Edits to a minibinder against a Streptomyces helicase associated domain-containing protein

Target sequence: MTRLGKRPAPATRTYPASPGIDHARTYAAQHGHLTPDKHTHHNGFPLGQWLGQQRHKARAGTLSTTTAAALTHLNPWWNPPWPYTWHRTWQQYRTTISGNEPLPDTLQHWANAQRSQWSTLHPGQRQLLTTASFAEGWDSPDMKP

Starting binder: DDYTIDSVSAVDGAVTVDFTTGGETYKFVFFYDEEKGDLQPYIFDDDEDDEALYRVYEKYKDELLAAAREEFAEELAR

Backbone model:
């Protein structure tokens, strides 16, 4: 039959229909991330646990490449290659700074620890911290002139 | 044996079971696995093992699965 011999454009993806992906898409659009608390529900769907299952499958090598690609397209950090608790703490830090709220002592200590451990961080962790103005804050947002 | 299935809810191929035993409430979630043709429990946490959740699941898995399968079948029939 008449194929043009050209692979389909990425915009015509044929990802299998998946309610979990549909919930993840809407959540990511609303919240700007795909690392919700494990008990998070979206329209009654247990999205936090569903995403946890996908991360577990990815670690076990049983997640389909189609599902992995769909989630990565929605947010590159849905399954971070560093500890999930680190990523959730970074989200709390980012949210607090964006809201112009004082950092709680625990987040302040966490931030200082990242500066102390900078050379041992994953390059992606450094990228996230730099983008959030972390490196510009050696004069500290708390200490702005 | 002293337990309550507080609620069972099926949404889009996921079944949530709210479960009380020993004065503690647990939330079990099951996802339909097309390869296995059956619901599969999710009881692992990314950053920590939930030892209590695992023990409760192992003790009551037959009851939990039965409730979850019933609700899932009702969702499919809708």
């Amino acid at each position: 039959m008449t194929r043009l011999g050209k692979r389909p454009a990425p915009a015509t993806r044929t990802y299998p229909a998946s309610p979990g992906i549909d919930h993840a898409r809407t959540y990511a659009a609303q919240h700007g991330h795909l690392t919700p608390d494990k008990h998070t529900h979206h329209n009654g769907f247990p999205l936090g646990q569903w995403l946890g299952q996908q991360r577990h499958k990815a670690r076990a090598g049983t997640l389909s490449t189609t599902t992995a690609a769909a989630l990565t397209h929605l947010n590159p950090w849905w399954n971070p290659p560093w500890p999930y608790t680190w990523h959730r703490t970074w989200q709390q830090y980012r949210t607090t700074i964006s809201g112009n709220e004082p950092l709680p002592d625990t987040l302040q200590h966490w931030a200082n620890a990242q500066r102390s451990q900078w050379s041992t961080l994953h390059p992606g962790q450094r990228q996230l911290l730099t983008t959030a103005s972390f490196a510009e804050g050696w004069d500290s947002p708390d200490m702005k002139p | 044996d002293d337990y309550t299935i507080d609620s069972v809810s099926a949404v889009d191929g996921a079944v949530t079971v709210d479960f009380t035993t020993g004065g503690e409430t647990y939330k079990f979630v099951f996802f339909y696995d097309e390869e296995k043709g059956d619901l599969q429990p999710y009881i692992f946490d990314d950053d920590e093992d939930d030892e209590a959740l695992y023990r409760v699941y192992e003790k009551y898995k037959d009851e939990l699965l039965a409730a979850a399968r019933e609700e899932f079948a009702e969702e499919l029939a809708r």

All structures and binding outcomes here are computed predictions, not laboratory measurements.

Design 1. Our calculations indicate that glutamine in place of the binder's Asp45 is neutral toward complex formation. This loop aspartate forms a salt bridge with the target's Lys38, which the uncharged glutamine only grazes. The bridge apparently adds little, as is common for charge pairs exposed to water. The starting binder remains the parent, the best design so far and the base for the next edit.

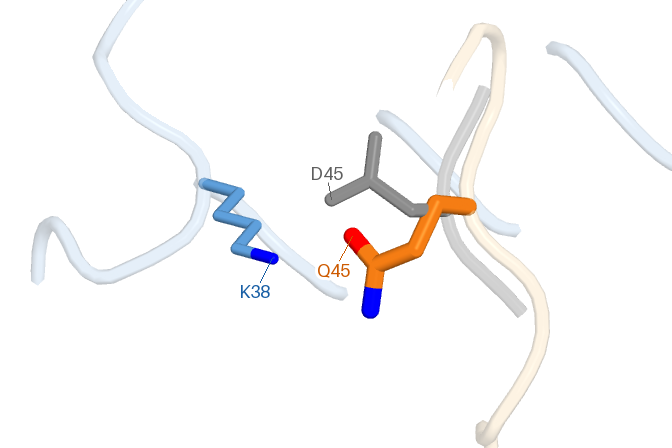
Glutamine in place of Asp45 near the target's Lys38, with the old binder laid onto the new pose, the old side chain gray, the new one orange and target residues blue. Only one of the repeated predictions is pictured each time, with dashes for its possible hydrogen bonds; a bond that most other predictions lack is treated as absent in the text.

Design 2. With aspartate in place of Gly22, predicted affinity seems about the same as the parent's. Neither residue at this binder loop position makes lasting contact with the target, so the added charge has no evident partner. The parent keeps its glycine.

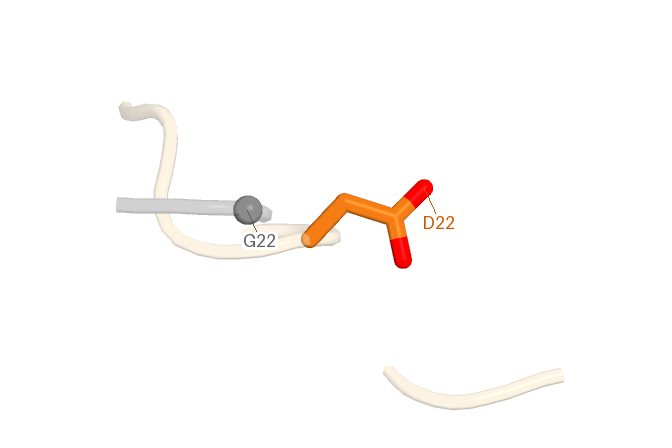
Aspartate in place of Gly22, with no target residue close enough to draw.

Design 3. Asparagine in place of Phe31 yields a binder predicted to be roughly equivalent to the parent. From the binder's third strand, the phenyl ring packs against the target's Pro46, Gln49, Trp50 and Gln53. Asparagine still rests against Trp50 and Gln53 and adds a hydrogen bond to Gln53, which may offset the lost packing. Phe31 stays.

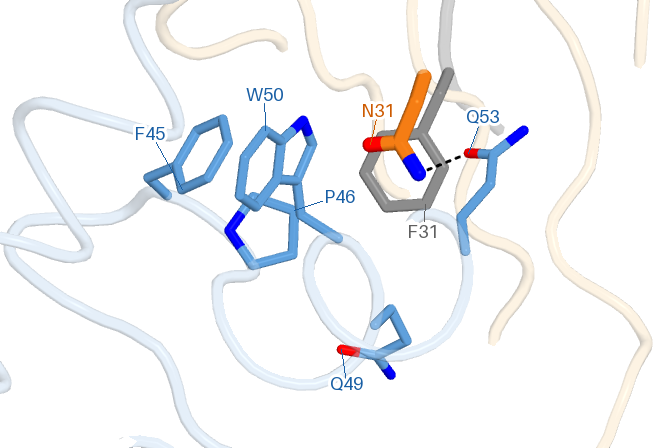
Asparagine in place of Phe31, with the target's Phe45, Pro46, Gln49, Trp50 and Gln53.

Design 4. Given histidine in place of Phe72, the variant is expected to surpass the parent in binding. The position lies in the binder's first helix, and neither ring makes steady contact with the target, so the contacts don't explain the gain. An indirect effect on the binder's fold is possible. This design becomes the parent.

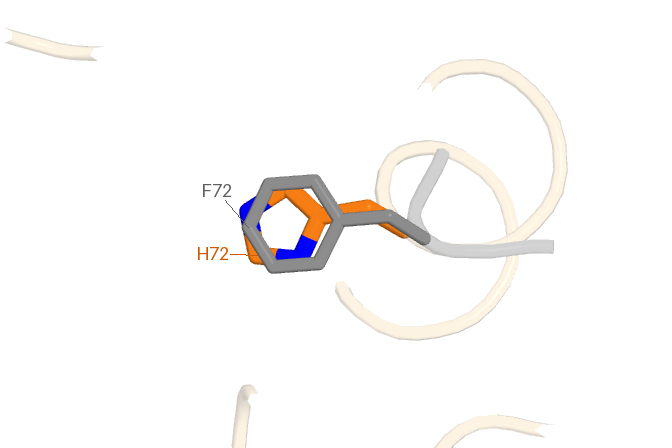
Histidine in place of Phe72, with no target residue in drawing range.

Design 5. With valine in place of Ala14, the modelled interaction is severely undermined. Alanine, on the binder's second strand, packs against the target's Phe45 and Pro46, whereas the valine variant cannot be placed on the target with any confidence. Valine usually suits a strand, so the likelier trouble is that its two extra methyl groups don't fit against these rings. Ala14 is retained.

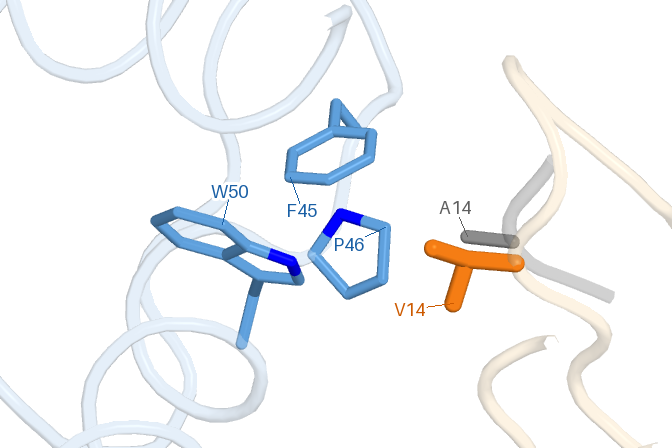
Valine in place of Ala14, with the target's Phe45, Pro46 and Trp50.

Design 6. Predicted affinity after putting glutamate in place of Lys27: improved. The lysine, on the binder's third strand, has no steady partner. Glutamate packs against the target's His39 and hydrogen bonds to both His39 and Gln49, plausibly because its carboxylate can accept hydrogen bonds where lysine's amine only donates them.

Other contacts move too. The binder's Tyr42 leaves the target's Gln49, gaining a hydrogen bond to the Gly52 backbone and packing against His56, while the binder's Asp47 reaches the target's Pro83. Binder Phe31 loses contact with target Phe45, and binder Asp33 loses a salt bridge to target Lys57. The new parent carries both Glu27 and His72.

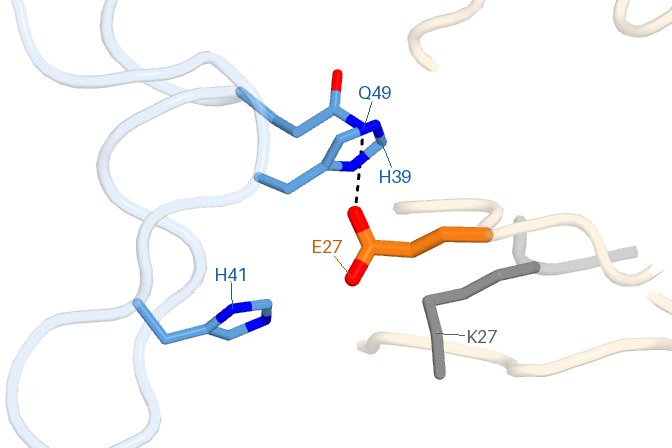
Glutamate in place of Lys27, with the target's His39, His41 and Gln49.

Design 7. Our calculations indicate that asparagine in place of Asp46 disfavors complex formation. This binder loop aspartate forms salt bridges with the target's Arg55 and Arg59 and packs against Arg55 and Tyr84. Asparagine is nearly the same shape but holds none of these contacts, suggesting that the charge matters. The binder's Glu27 and Asp47 also lose some of their hold. The edit is dropped.

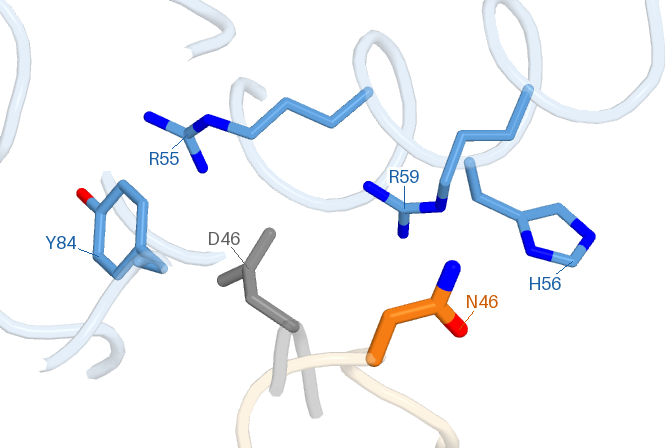
Asparagine in place of Asp46, with the target's Arg55, His56, Arg59 and Tyr84.

Design 8. With leucine in place of Glu27, predicted affinity appears lower than the parent's. Leucine cannot make glutamate's hydrogen bonds and merely brushes the target's His39 and Gln49. The binder's Tyr42 also returns to Gln49, giving up its Gly52 hydrogen bond and His56 packing. This polar patch seems to need more than a side chain of similar size, and Glu27 stays.

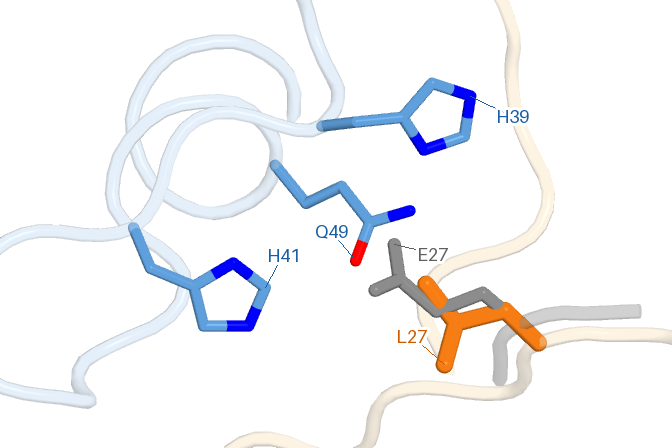
Leucine in place of Glu27, with the target's His39, His41 and Gln49.

Design 9. Phenylalanine in place of Asp46 yields a looser binder in the model. Both salt bridges vanish, and the ring makes only glancing contact with the target's His56 and Arg59. Next door, the binder's Asp47 loses its packing on Pro83 and a hydrogen bond to Thr85, while the binder's Tyr42 trades His56 for Gln49 and the Gln53 backbone. Aromatic rings can stack on arginine, but this one finds no such fit. The parent stands.

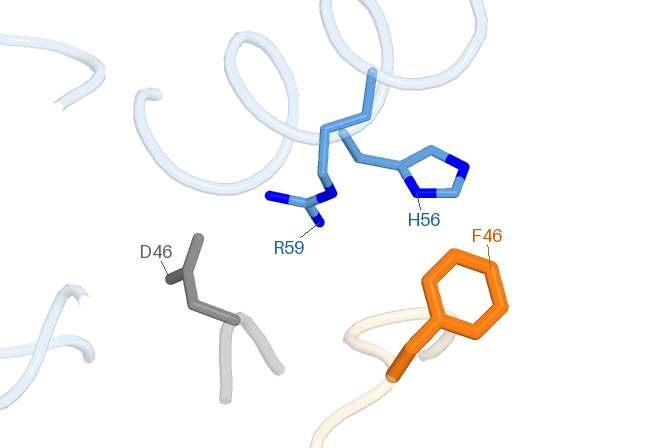
Phenylalanine in place of Asp46 near the target's His56 and Arg59, with the old binder laid onto the new pose.

Design 10. Given methionine in place of Val11, the variant is expected to roughly equal the parent in binding. Both residues, on the binder's first strand, pack against Gly44 and Phe45 in a target loop. The longer, more flexible chain fits but finds no new partner, so Val11 stays.

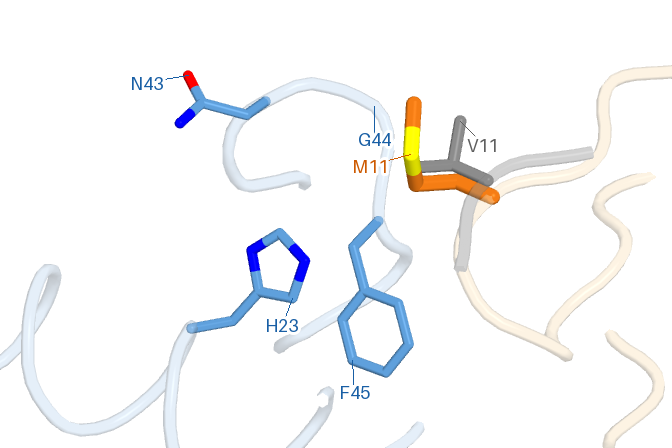
Methionine in place of Val11, with the target's His23, Asn43, Gly44 and Phe45.

Design 11. With methionine in place of Glu34, the predicted interaction is essentially undisturbed. Neither side chain at this binder loop position engages the target consistently, which probably explains why exchanging a charge for a hydrophobic group matters so little. The edit is not carried forward.

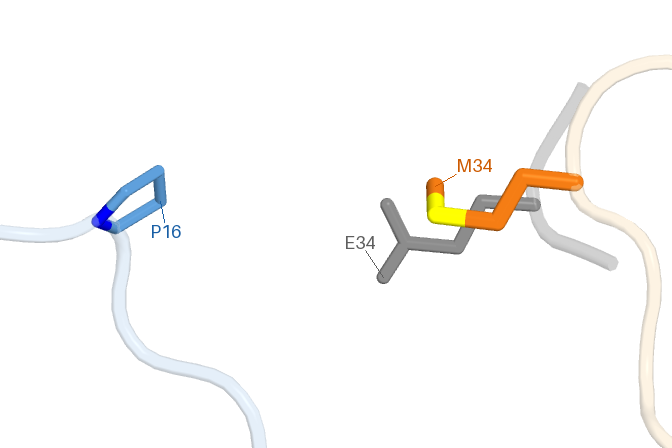
Methionine in place of Glu34, with the target's Pro16.

Design 12. Computed affinity after putting glutamate in place of Asp46: reduced. Glutamate keeps the salt bridges to the target's Arg55 and Arg59 and the packing against Arg55 and Tyr84, so its own contacts don't account for the drop. The binder's Asp47 does lose a hydrogen bond to the target's Thr85, hinting that the extra methylene nudges the loop. Charge alone seems insufficient here, and Asp46 remains.

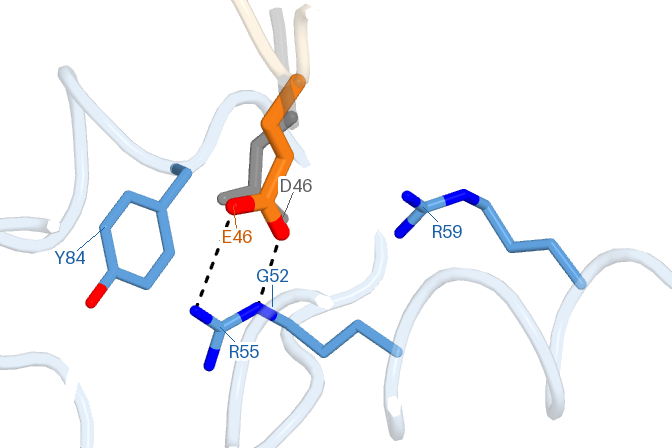
Glutamate in place of Asp46, with the target's Gly52, Arg55, Arg59 and Tyr84.

Design 13. Our calculations indicate that glutamine in place of Val29 works against complex formation. Valine, on the binder's third strand, packs against the target's Pro46 and Gln49, while glutamine keeps only Pro46. The binder's Glu27, two positions away on the same face of the strand, loses its hold on both His39 and Gln49, so the longer polar chain may be disrupting its neighbor. Regaining the contacts of binder Asp33 with target Lys57 and binder Tyr42 with target Gln49 does not compensate. Val29 stays.

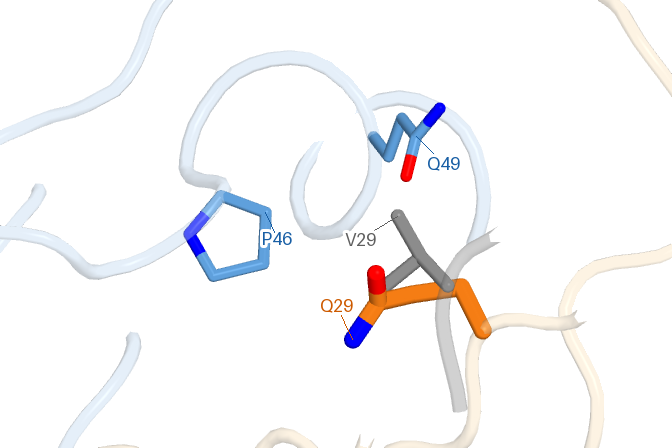
Glutamine in place of Val29, with the target's Pro46 and Gln49.

Design 14. With tryptophan in place of Asp46, the variant's predicted affinity seems lower than the parent's. The indole packs against the target's Arg55, Arg59 and Tyr84 but cannot form salt bridges. The flanking binder residues suffer too, with Asp45 losing Lys38 and Asp47 losing Pro83, and the binder's Glu27 stops packing against His39. Broad contact appears to be no substitute for a compact negative charge, so the parent is kept.

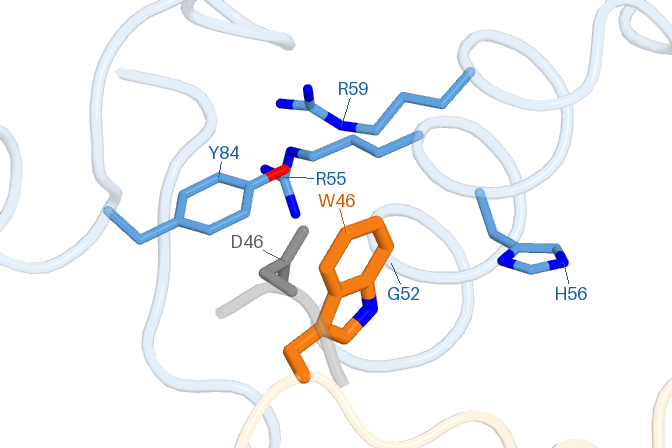
Tryptophan in place of Asp46, with the target's Gly52, Arg55, His56, Arg59 and Tyr84.

Design 15. Glycine in place of Thr16 yields a binder predicted to be looser than the parent. Threonine, on the binder's second strand, hydrogen bonds to the target's His41. Glycine makes no steady contact, and the binder's Glu27 loses its packing against His39. Glycine also tends to destabilize strands, so both the missing hydroxyl and a floppier backbone could contribute. Thr16 is retained.

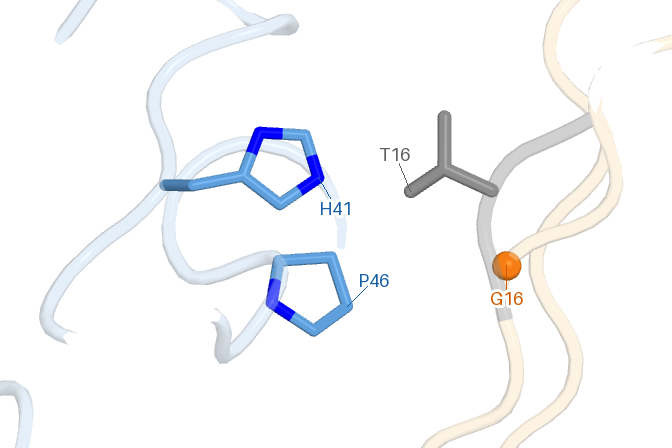
Glycine in place of Thr16, with the target's His41 and Pro46.

Design 16. Given leucine in place of Val11, the variant is expected to bind about as well as the parent. Leucine covers the target's Gly44 and Phe45 just as valine and methionine do. This spot seems to accept aliphatic side chains of several shapes without rewarding extra size. The parent is unchanged.

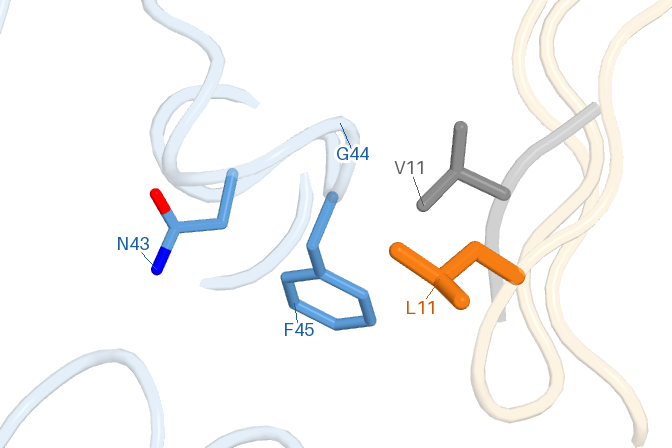
Leucine in place of Val11, with the target's Asn43, Gly44 and Phe45.

Design 17. With leucine in place of Tyr42, the computed interaction is undermined. From a binder loop, tyrosine lies against Gly52, Gln53 and His56 on a target helix and hydrogen bonds to the Gly52 backbone. Leucine packs only against Gln49 and Gln53. The binder's Phe31 also loses Pro46 and Gln49, and its Asp45 loses Lys38. Glycine leaves the helix backbone exposed, which probably suits a flat ring with a hydroxyl. Tyr42 stays.

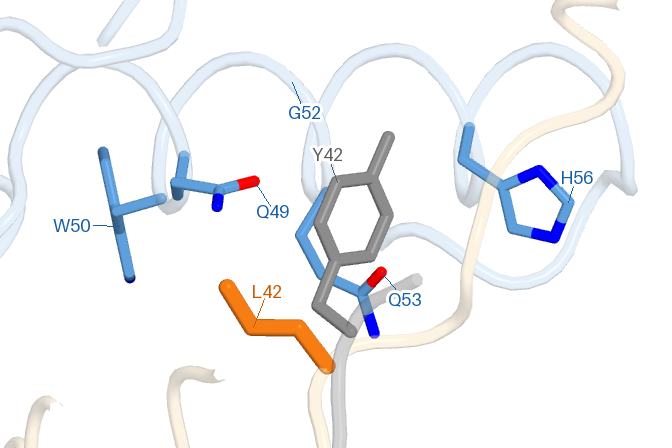
Leucine in place of Tyr42, with the target's Gln49, Trp50, Gly52, Gln53 and His56.

Design 18. Predicted affinity after putting serine in place of Glu27: sharply reduced. Serine can hydrogen bond but is probably too short to reach the target's His39 and Gln49, and it makes no lasting contact. The binder shifts on the target, its Tyr42 losing His56 and its Asp47 losing Pro83. Lysine also lacks steady contacts here, so the shift may help explain why this drop is so large. Glu27 is kept.

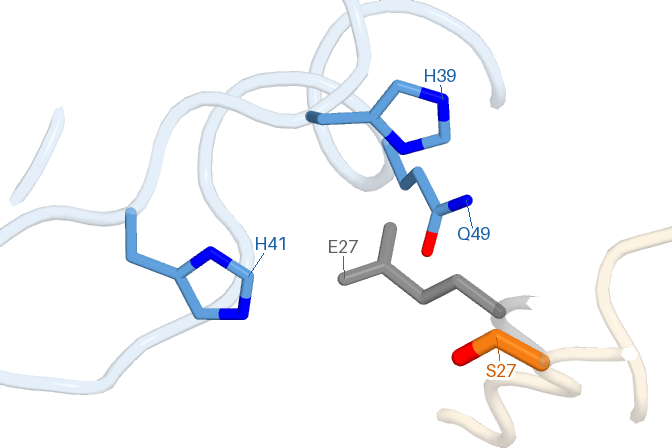
Serine in place of Glu27, with the target's His39, His41 and Gln49.

Design 19. Our calculations indicate that glutamate in place of Lys59 makes little difference to complex formation. Neither residue, in the binder's first helix, has a steady partner on the target, so the charge reversal seems to go unnoticed. The parent keeps Lys59.

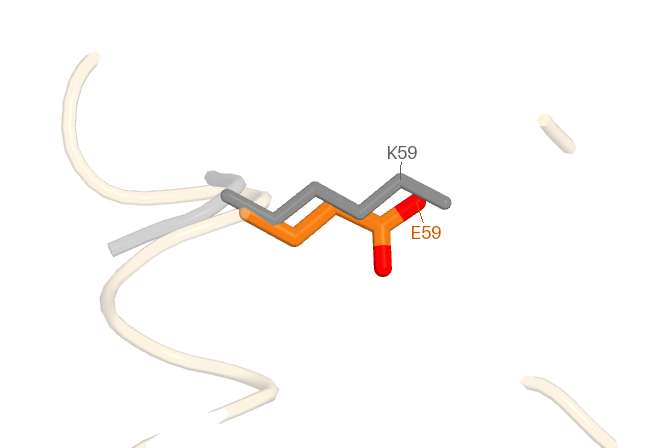
Glutamate in place of Lys59, with no target residue near enough to show.

The best overall is design 6, with histidine in place of Phe72 and glutamate in place of Lys27. It is predicted to bind far better than the starting binder, and its interface is modelled with confidence.

Final binder: DDYTIDSVSAVDGAVTVDFTTGGETYEFVFFYDEEKGDLQPYIFDDDEDDEALYRVYEKYKDELLAAAREEHAEELAR

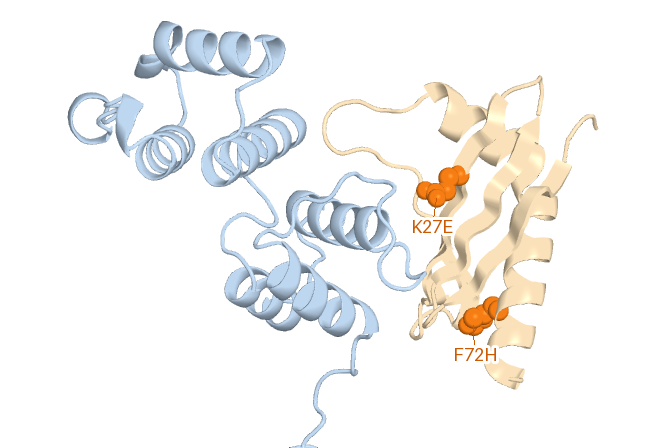
The whole final complex, with the target pale blue, the binder pale orange and the side chains that differ from the start as orange spheres.

For this target, the predictions favor well-placed polar groups around a close-fitting nonpolar patch. On the binder, they favor aspartate at 46 for the target's Arg55 and Arg59, glutamate at 27 for His39 and Gln49, threonine at 16 for His41, and tyrosine at 42 for the helix around Gly52. Against the target's Pro46, they favor small nonpolar residues, alanine at 14 and valine at 29. The binder's His72 is also favored, for reasons the contacts don't reveal.

There is more latitude at binder position 11, which accepts valine, leucine or methionine, at 31, which accepts asparagine, and at 45, which accepts glutamine. The binder's Asp12 (against the target's Pro19, His23 and Phe45), Phe44 (against His56) and Asp47 (against Pro83, Tyr84 and Thr85) also sit in the interface, but their preferences are untested.

The predictions argue most strongly against added bulk at binder position 14 and a short side chain at 27. They also disfavor leucine or lysine at 27, a neutral or longer residue at 46, glutamine at 29, glycine at 16 and leucine at 42.